Interviewer: The target is an alpha/beta hydrolase family protein from Sphingomonas: MPDVYKIFIGGGGDDWFSHIVESYAEQYRKSNPTYQCPYFSWTAGSGIVSTLENAAKGSFITVIGHSYGADTAFSAIQRGRPVNTLISIDPVGRFRPAWATISGRCLTWLNVRAEPSVGNRSTDDTIASLGGKYPPPPAPGQPGAPTYALTADATHGAFSQMMRTSTSNGISGKSLLGGHGV

The starting nanobody, numbered sequentially along its chain, is: QVQLVETGGGLVQAGGSLRLSCAASGSVSSIDSTGWFRQAPGKEREFVATIYIDFDPIYYADSVKGRFTISRDNGKNMVYLQMHSLKPEDTAIYYCAAKKPGYSTFRRRPPYWGQGTQVTVSS

Modelled complex:
Amino acid sequence: MPDVYKIFIGGGGDDWFSHIVESYAEQYRKSNPTYQCPYFSWTAGSGIVSTLENAAKGSFITVIGHSYGADTAFSAIQRGRPVNTLISIDPVGRFRPAWATISGRCLTWLNVRAEPSVGNRSTDDTIASLGGKYPPPPAPGQPGAPTYALTADATHGAFSQMMRTSTSNGISGKSLLGGHGV
Amino acid sequence: QVQLVETGGGLVQAGGSLRLSCAASGSVSSIDSTGWFRQAPGKEREFVATIYIDFDPIYYADSVKGRFTISRDNGKNMVYLQMHSLKPEDTAIYYCAAKKPGYSTFRRRPPYWGQGTQVTVSS
């Protein structure tokens, strides 16, 4: 049986105070004790690349990143080996990723953007704006595009809600996270 | 080993200002972020502010936004907390903390902590 990795990468402050992604990863690991489910802060890019390089050939690898953690996921995939699934949740960062490289190194890539309606904005959305958002990746079907692209009426910090946001046929971060070779 | 020393605490009147300093020494090249926490008597330690070494993300607890400013001095291994418009509710021991890049949740790496500095805000 191939090893299964679900690599979770928290955004700014996740490792210090919010623990949104860390807690999600902890609960996922408890429900899936045979998987390798490490959590990294967004500043741990070299540790993530090392994890990808040390994974046995044929491992099923899912990378999940939120906010700055999604930017770290993009960087790690640009530097490292191909992965089976990338789930990028409301990415922010200073420099546009190499979309074509990322697209070419993921069998499946879901990108979710937070676009809260006026009544659904929060302080988290202000912080994300100050941290910078790049233009979105190309639309699905174009070179360099994610496999799936979603927009959620959710705040930037609503990681669990964005993981449950789905296409009309049921593709979500949560559903992709449950997969390990199909 | 990382050692953190806080200075600048004291007694101040409500509405007043203080500046806390955190000096880091030892193997400081491995640290990627620094933060301030506080603990009032009988309460759990709570987050106040954090700053990452690469200068971009700064985060504040809601209770201090607009009143407190975290900053760092490049090359001096110093982090500061400038506190304005102080309230009696800000009375606490303030701790500086520093982290290395995160590891897996299976092998938690706790922050390095200073010994704390007392801030007392009288009404």

Designer: All structures and outcomes here are computed predictions, with nothing measured in an assay.

Interviewer: What do S33A, Y52L and Y59W do to the nanobody?

Designer: That design ranks far lower, so the start remains the parent, the design we build on. In the parent, CDR1 Ser33 hydrogen-bonds to target Trp16. In CDR2, Tyr52 hydrogen-bonds to target Gly13 and Asp15, while Tyr59 rests against target Phe17. The swaps remove three hydroxyls, but the new complex is too uncertain to show which matters.

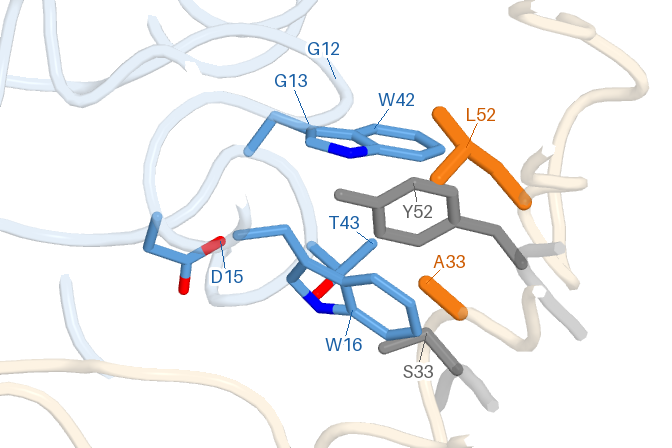
Y52L and S33A near target Asp15, Trp16 and Trp42, with old side chains gray, new ones orange and target residues blue. Only one of the repeated predictions is pictured each time, with dashes for its possible hydrogen bonds; the description keeps to bonds found in a majority of the models.

Interviewer: How about Y59F, G102R and S104L?

Designer: The calculation strongly disfavors them. Binder Phe59 adds contacts with target Trp42 and Tyr68, and CDR3 Arg102 pairs with target Glu22. However, binder position 104 loses its backbone hydrogen bond to target Tyr39, and binder Lys99 its salt bridge to target Asp15. Those losses may outweigh the gains.

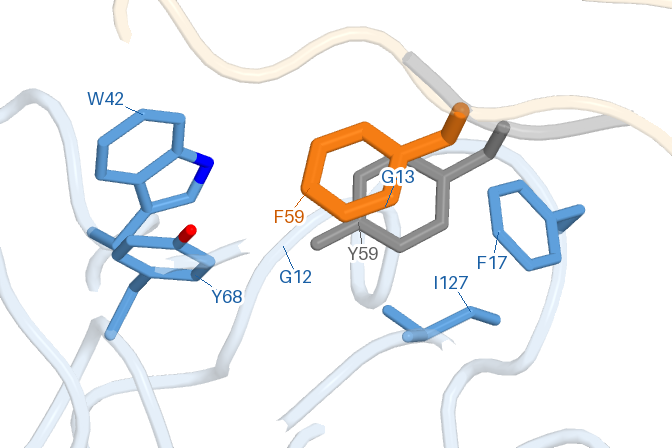
Y59F among target Phe17, Trp42 and Tyr68.

Interviewer: And F55Y, R109E and P110R?

Designer: This design ranks higher and becomes the parent. CDR2 Phe55 has no stable contact, whereas its tyrosine replacement lies against target Trp42, Tyr68, Arg94 and Phe95. A ring with a polar tip plausibly suits that aromatic and charged patch. Neither swapped CDR3 residue engages the target steadily, though either could influence the loop's shape.

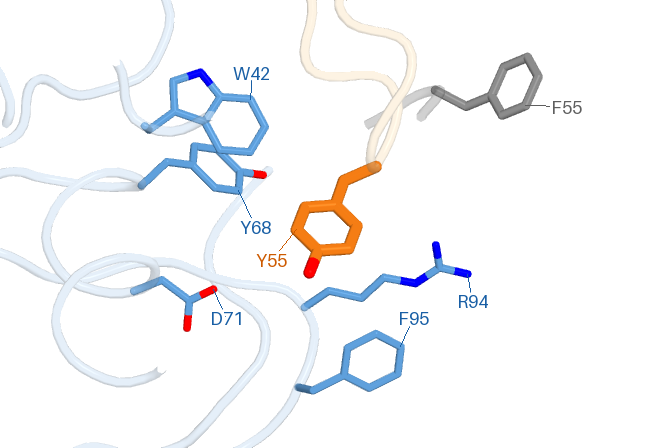
F55Y near target Trp42, Tyr68, Arg94 and Phe95, with the old binder laid onto the new pose.

Interviewer: What happens with S33G, Y59R and P111E?

Designer: Binding is much less likely, by the model. The parent's Ser33 and Pro111 touch target Trp16, and its Tyr59 touches target Gly12 and Phe17. Charges may fit poorly beside these rings, but there is no reliable pose to check.

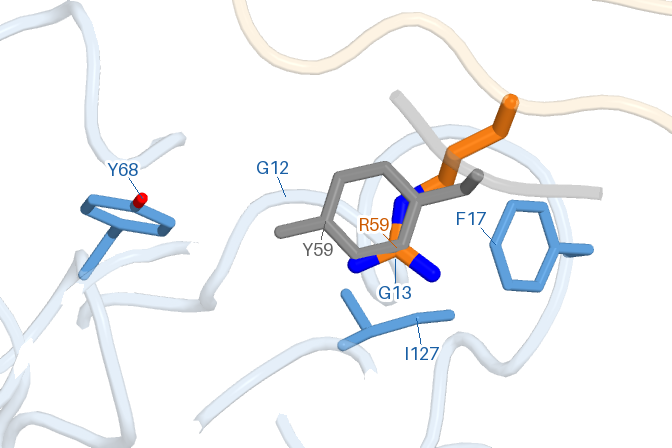
Y59R near target Gly12, Phe17 and Tyr68.

Interviewer: What about P111F alone?

Designer: It is favored by the calculation and carried forward. This CDR3 position contacts target Trp16 both before and after, but phenylalanine probably offers the indole ring a broader surface. Framework Phe47 now meets that tryptophan too, and binder Gly102 gains a backbone hydrogen bond with target Ser41.

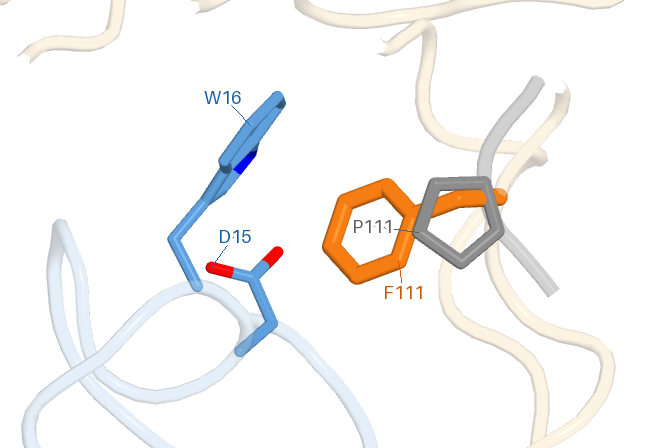
P111F beside target Asp15 and Trp16.

Interviewer: How do D56E, Y59N and R107K fare?

Designer: They rank far lower. Binder Glu56 gains a hydrogen bond to target Tyr68, but the small Asn59 keeps only target Phe17, losing Gly12 and Gly13. Binder Lys107, though still positive, lacks the arginine's salt bridges to target Glu22 and Glu26. Contacts around target Trp16 also thin out, so several losses could contribute.

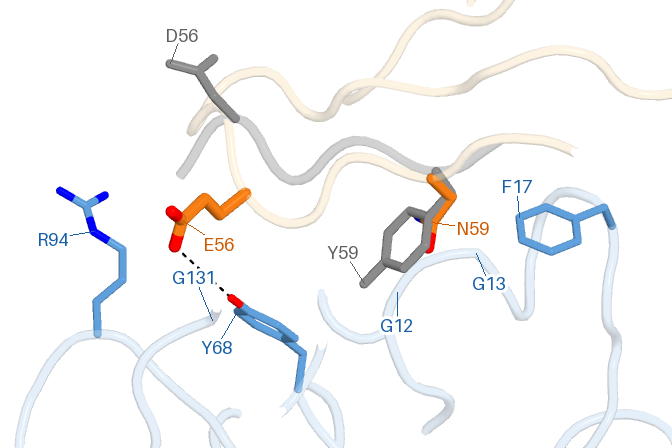
Y59N and D56E near target Gly12, Phe17 and Tyr68.

Interviewer: And Y52N, I58V and Y59N?

Designer: These are strongly disfavored, and the model cannot place the binder with confidence. The parent's Ile58 only grazes target Ser129, so I suspect the loss of the two tyrosine rings, which together cover target Trp16, Phe17 and Trp42.

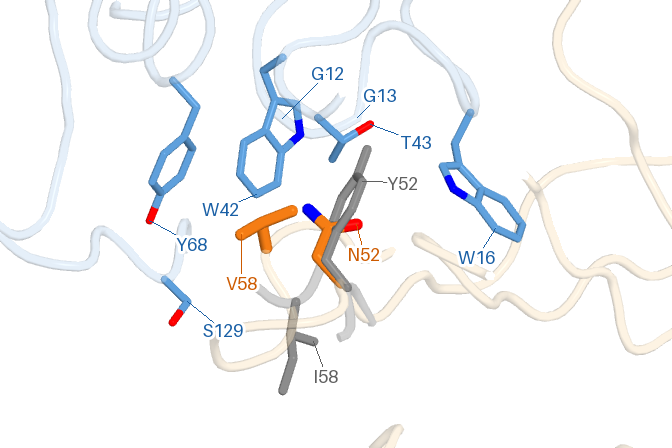
Y52N and I58V laid onto the parent's pose, near target Trp16, Trp42 and Ser129.

Interviewer: What comes of Y52I, Y55N and Y103H?

Designer: The design ranks lower. Binder Ile52 still touches target Trp42 but cannot reproduce tyrosine's hydrogen bonds to Gly13 and Asp15. Binder Asn55 lets go of target Trp42 and Arg94. A firmer contact between binder His103 and target Phe40 apparently fails to compensate.

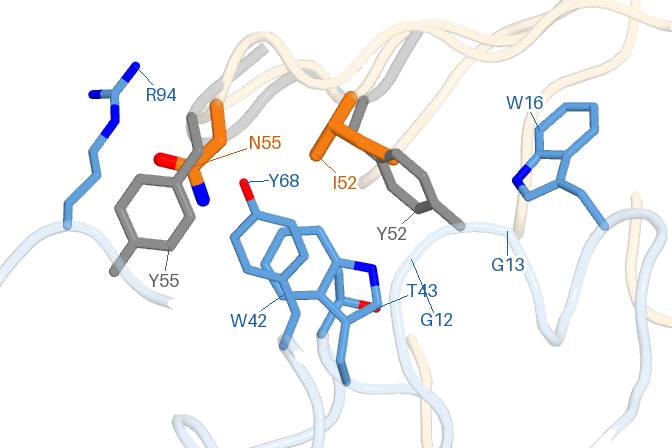
Y52I and Y55N near target Trp16, Trp42 and Arg94.

Interviewer: What about G35V, Y52E and Y55W?

Designer: By the model, this design is far less likely to bind, and its pose is unresolved. Binder Glu52 could bring a negative charge near target Asp15, while Val35 in CDR1 and Trp55 in CDR2 add bulk near target Trp16 and Trp42, respectively. Repulsion and crowding are both guesses.

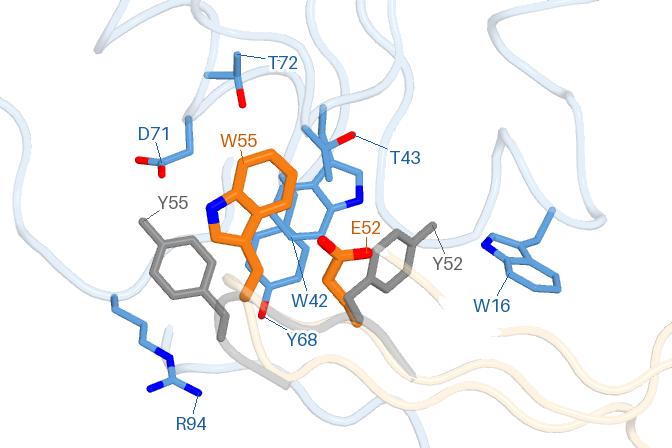
Y52E and Y55W laid onto the parent's pose, near target Trp16, Trp42 and Arg94.

Interviewer: And S33F, P57G and I58T?

Designer: They rank far lower, with no dependable placement. Phenylalanine may be too large where binder Ser33 hydrogen-bonds to target Trp16. Glycine removes the binder's Pro57 ring from target Trp42 and Tyr68, and may also loosen CDR2.

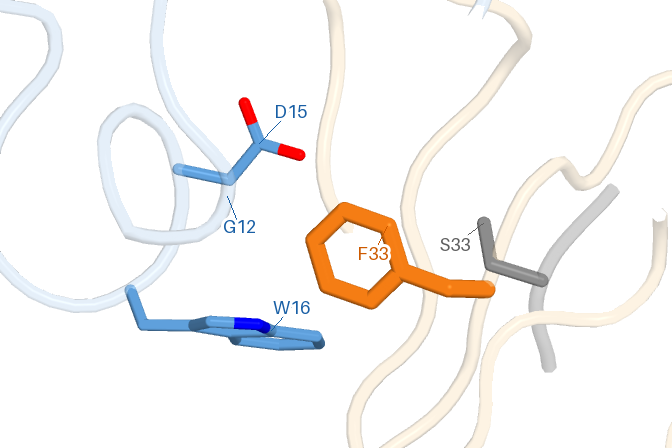
S33F beside target Gly12, Asp15 and Trp16.

Interviewer: How do S33P, Y52L and R107Y compare with the parent?

Designer: The calculation disfavors them heavily. They remove the groups that hydrogen-bond to target Trp16, Gly13 and Asp15, along with the charge that pairs with target Glu22 and Glu26. Where the new side chains would sit is uncertain.

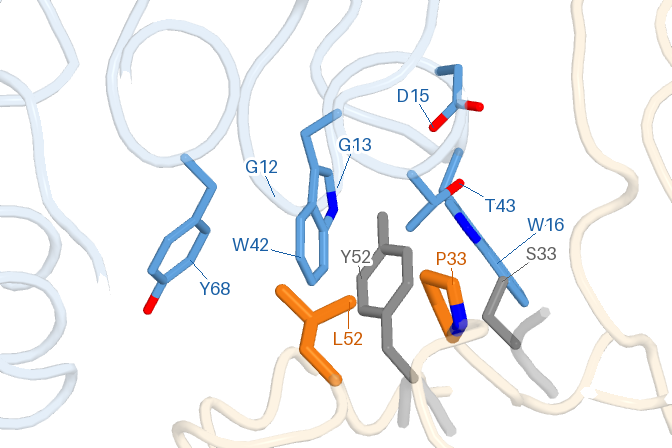
Y52L and S33P near target Gly13, Asp15 and Trp16.

Interviewer: What do Y52N, P57H and S104N give?

Designer: A much lower rank, with a shifted pose. Binder His57 keeps proline's partners and Asn104 meets target Pro38, but binder Asn52 retains only target Thr43. Losing the tyrosine's ring and hydrogen bonds may unseat the nanobody, whose CDR3 also loses bonds to target Ser41 and Glu22.

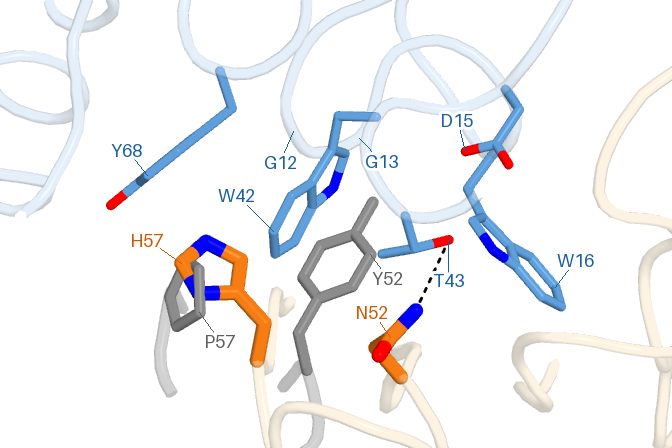
Y52N and P57H near target Trp42, Thr43 and Tyr68.

Interviewer: And T34M, G102R and R107Y?

Designer: This design is more likely to bind, by the model, and becomes the parent. Binder Arg102 keeps the backbone bond to target Ser41, lies against Tyr39 and forms a salt bridge with Glu22. It seems to take over that pairing from binder position 107, where tyrosine makes no lasting contact. Binder Met34, like the threonine, only brushes target Trp16. G102R also appears in an earlier, strongly disfavored design, so any benefit depends on its company.

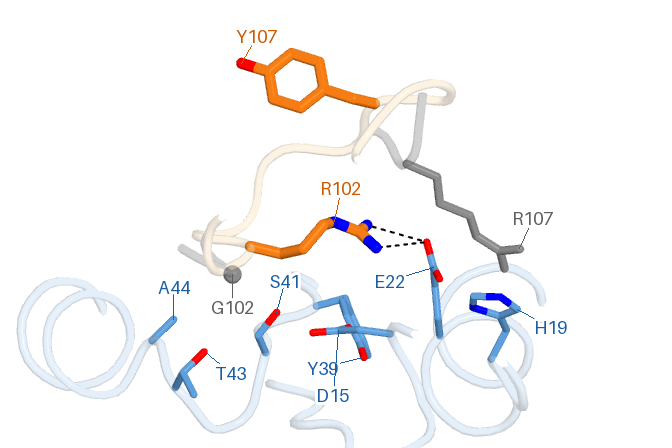
G102R and R107Y near target Glu22, Tyr39 and Ser41.

Interviewer: What about P101E, F106S and E109K in CDR3?

Designer: They rank lower. Binder Glu101 keeps target Ala44 but loses Thr43, and binder Ser106 gives up the ring that rests on target Arg29. Binder position 109 has no steady partner either way, so reduced packing is the likelier cause.

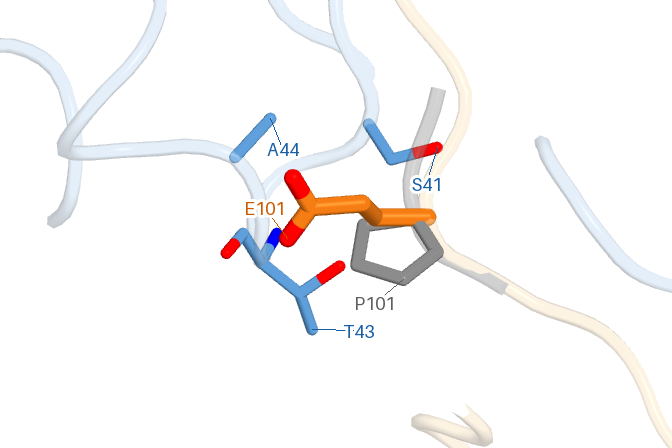
P101E beside target Ser41, Thr43 and Ala44.

Interviewer: How do D56G, Y103H and R110L fare?

Designer: They rank about level, and the parent stays. Binder Gly56 only skims the target, while His103 keeps target Ala44 but loses Gly47. Binder position 110 trades the salt bridge it now makes with target Glu22 for leucine packing on Asp15. These positions seem tolerant, although opposing effects could cancel.

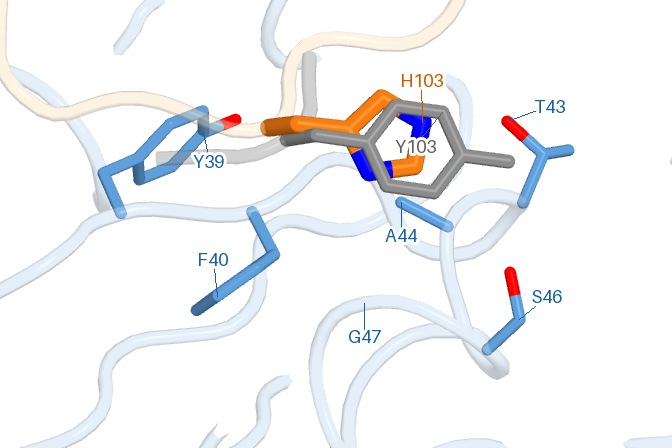
Y103H near target Ala44 and Gly47.

Interviewer: And K99A alone?

Designer: The calculation disfavors it. Alanine at this CDR3 position still touches target Trp16, but has neither the reach nor the charge for lysine's salt bridge with target Asp15. As a lone swap, it suggests that this pairing is useful.

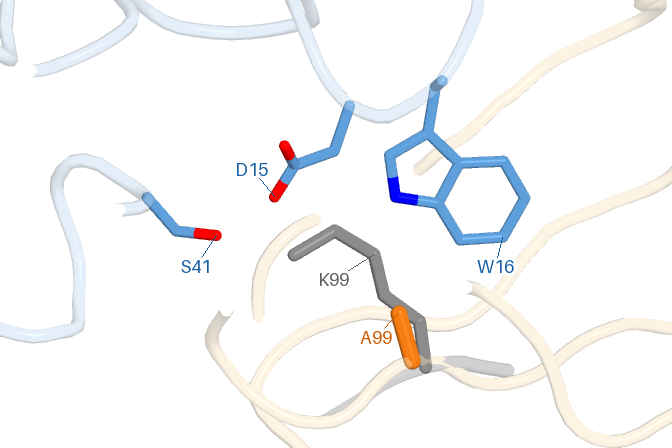
K99A beside target Asp15 and Trp16.

Interviewer: What happens with Y59F, A98T and F106W?

Designer: Predicted binding becomes less likely. Binder Phe59 still covers target Gly12 and Phe17, and binder position 98 stays marginal, but Trp106 loses the phenylalanine's contact with target Arg29. That loss may matter, as may the missing hydroxyl at binder position 59.

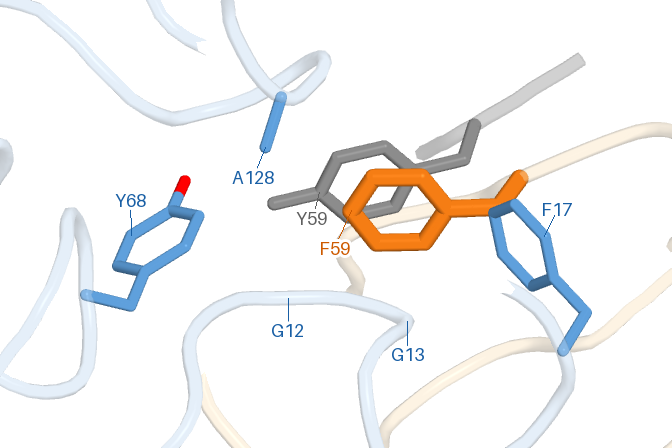
Y59F near target Gly12, Gly13 and Phe17.

Interviewer: And Y55F, A98V and Y103L?

Designer: The design ranks lower. Binder Phe55 keeps target Arg94 and adds Trp42, while binder Val98 loses a faint contact with target Trp16. Binder Leu103 no longer holds target Ala44 and Gly47, perhaps because a flat ring fits those small residues better.

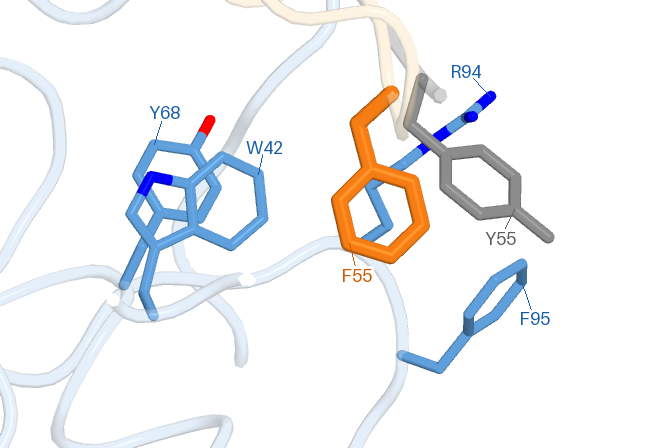
Y55F near target Trp42 and Arg94.

Interviewer: Which design is best overall?

Designer: The one carrying T34M, F55Y, G102R, R107Y, R109E, P110R and P111F. It ranks far higher than the start, with a confidently predicted interface: QVQLVETGGGLVQAGGSLRLSCAASGSVSSIDSMGWFRQAPGKEREFVATIYIDYDPIYYADSVKGRFTISRDNGKNMVYLQMHSLKPEDTAIYYCAAKKPRYSTFYRERFYWGQGTQVTVSS

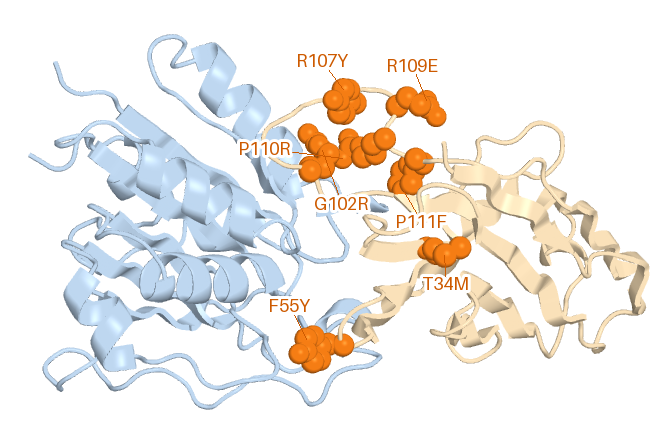
The whole final complex, with the target pale blue, the binder pale orange and side chains that differ from the start as orange spheres.

Interviewer: What does this target want from a binder?

Designer: The predictions favor enclosing target Trp16 with the binder's Phe37, Phe47 and Phe111, while its small polar Ser33 and Thr50 supply hydrogen bonds. P111F is the only gain traced to a single swap.

In CDR2, they favor rings: Tyr52 against target Trp16 and Trp42, Tyr55 against target Arg94, Pro57 against target Trp42 and Tyr68, and Tyr59 against target Gly12 and Phe17.

In CDR3, they favor positive charges facing acids, with Lys99 at target Asp15 and an arginine reaching target Glu22. The binder's Pro101, Tyr103 and Phe106 add packing.

They argue against removing the charge of binder Lys99 or replacing its Ser33, Tyr52 or Tyr59. Every design that alters one of those last three ranks lower, though always with other swaps alongside.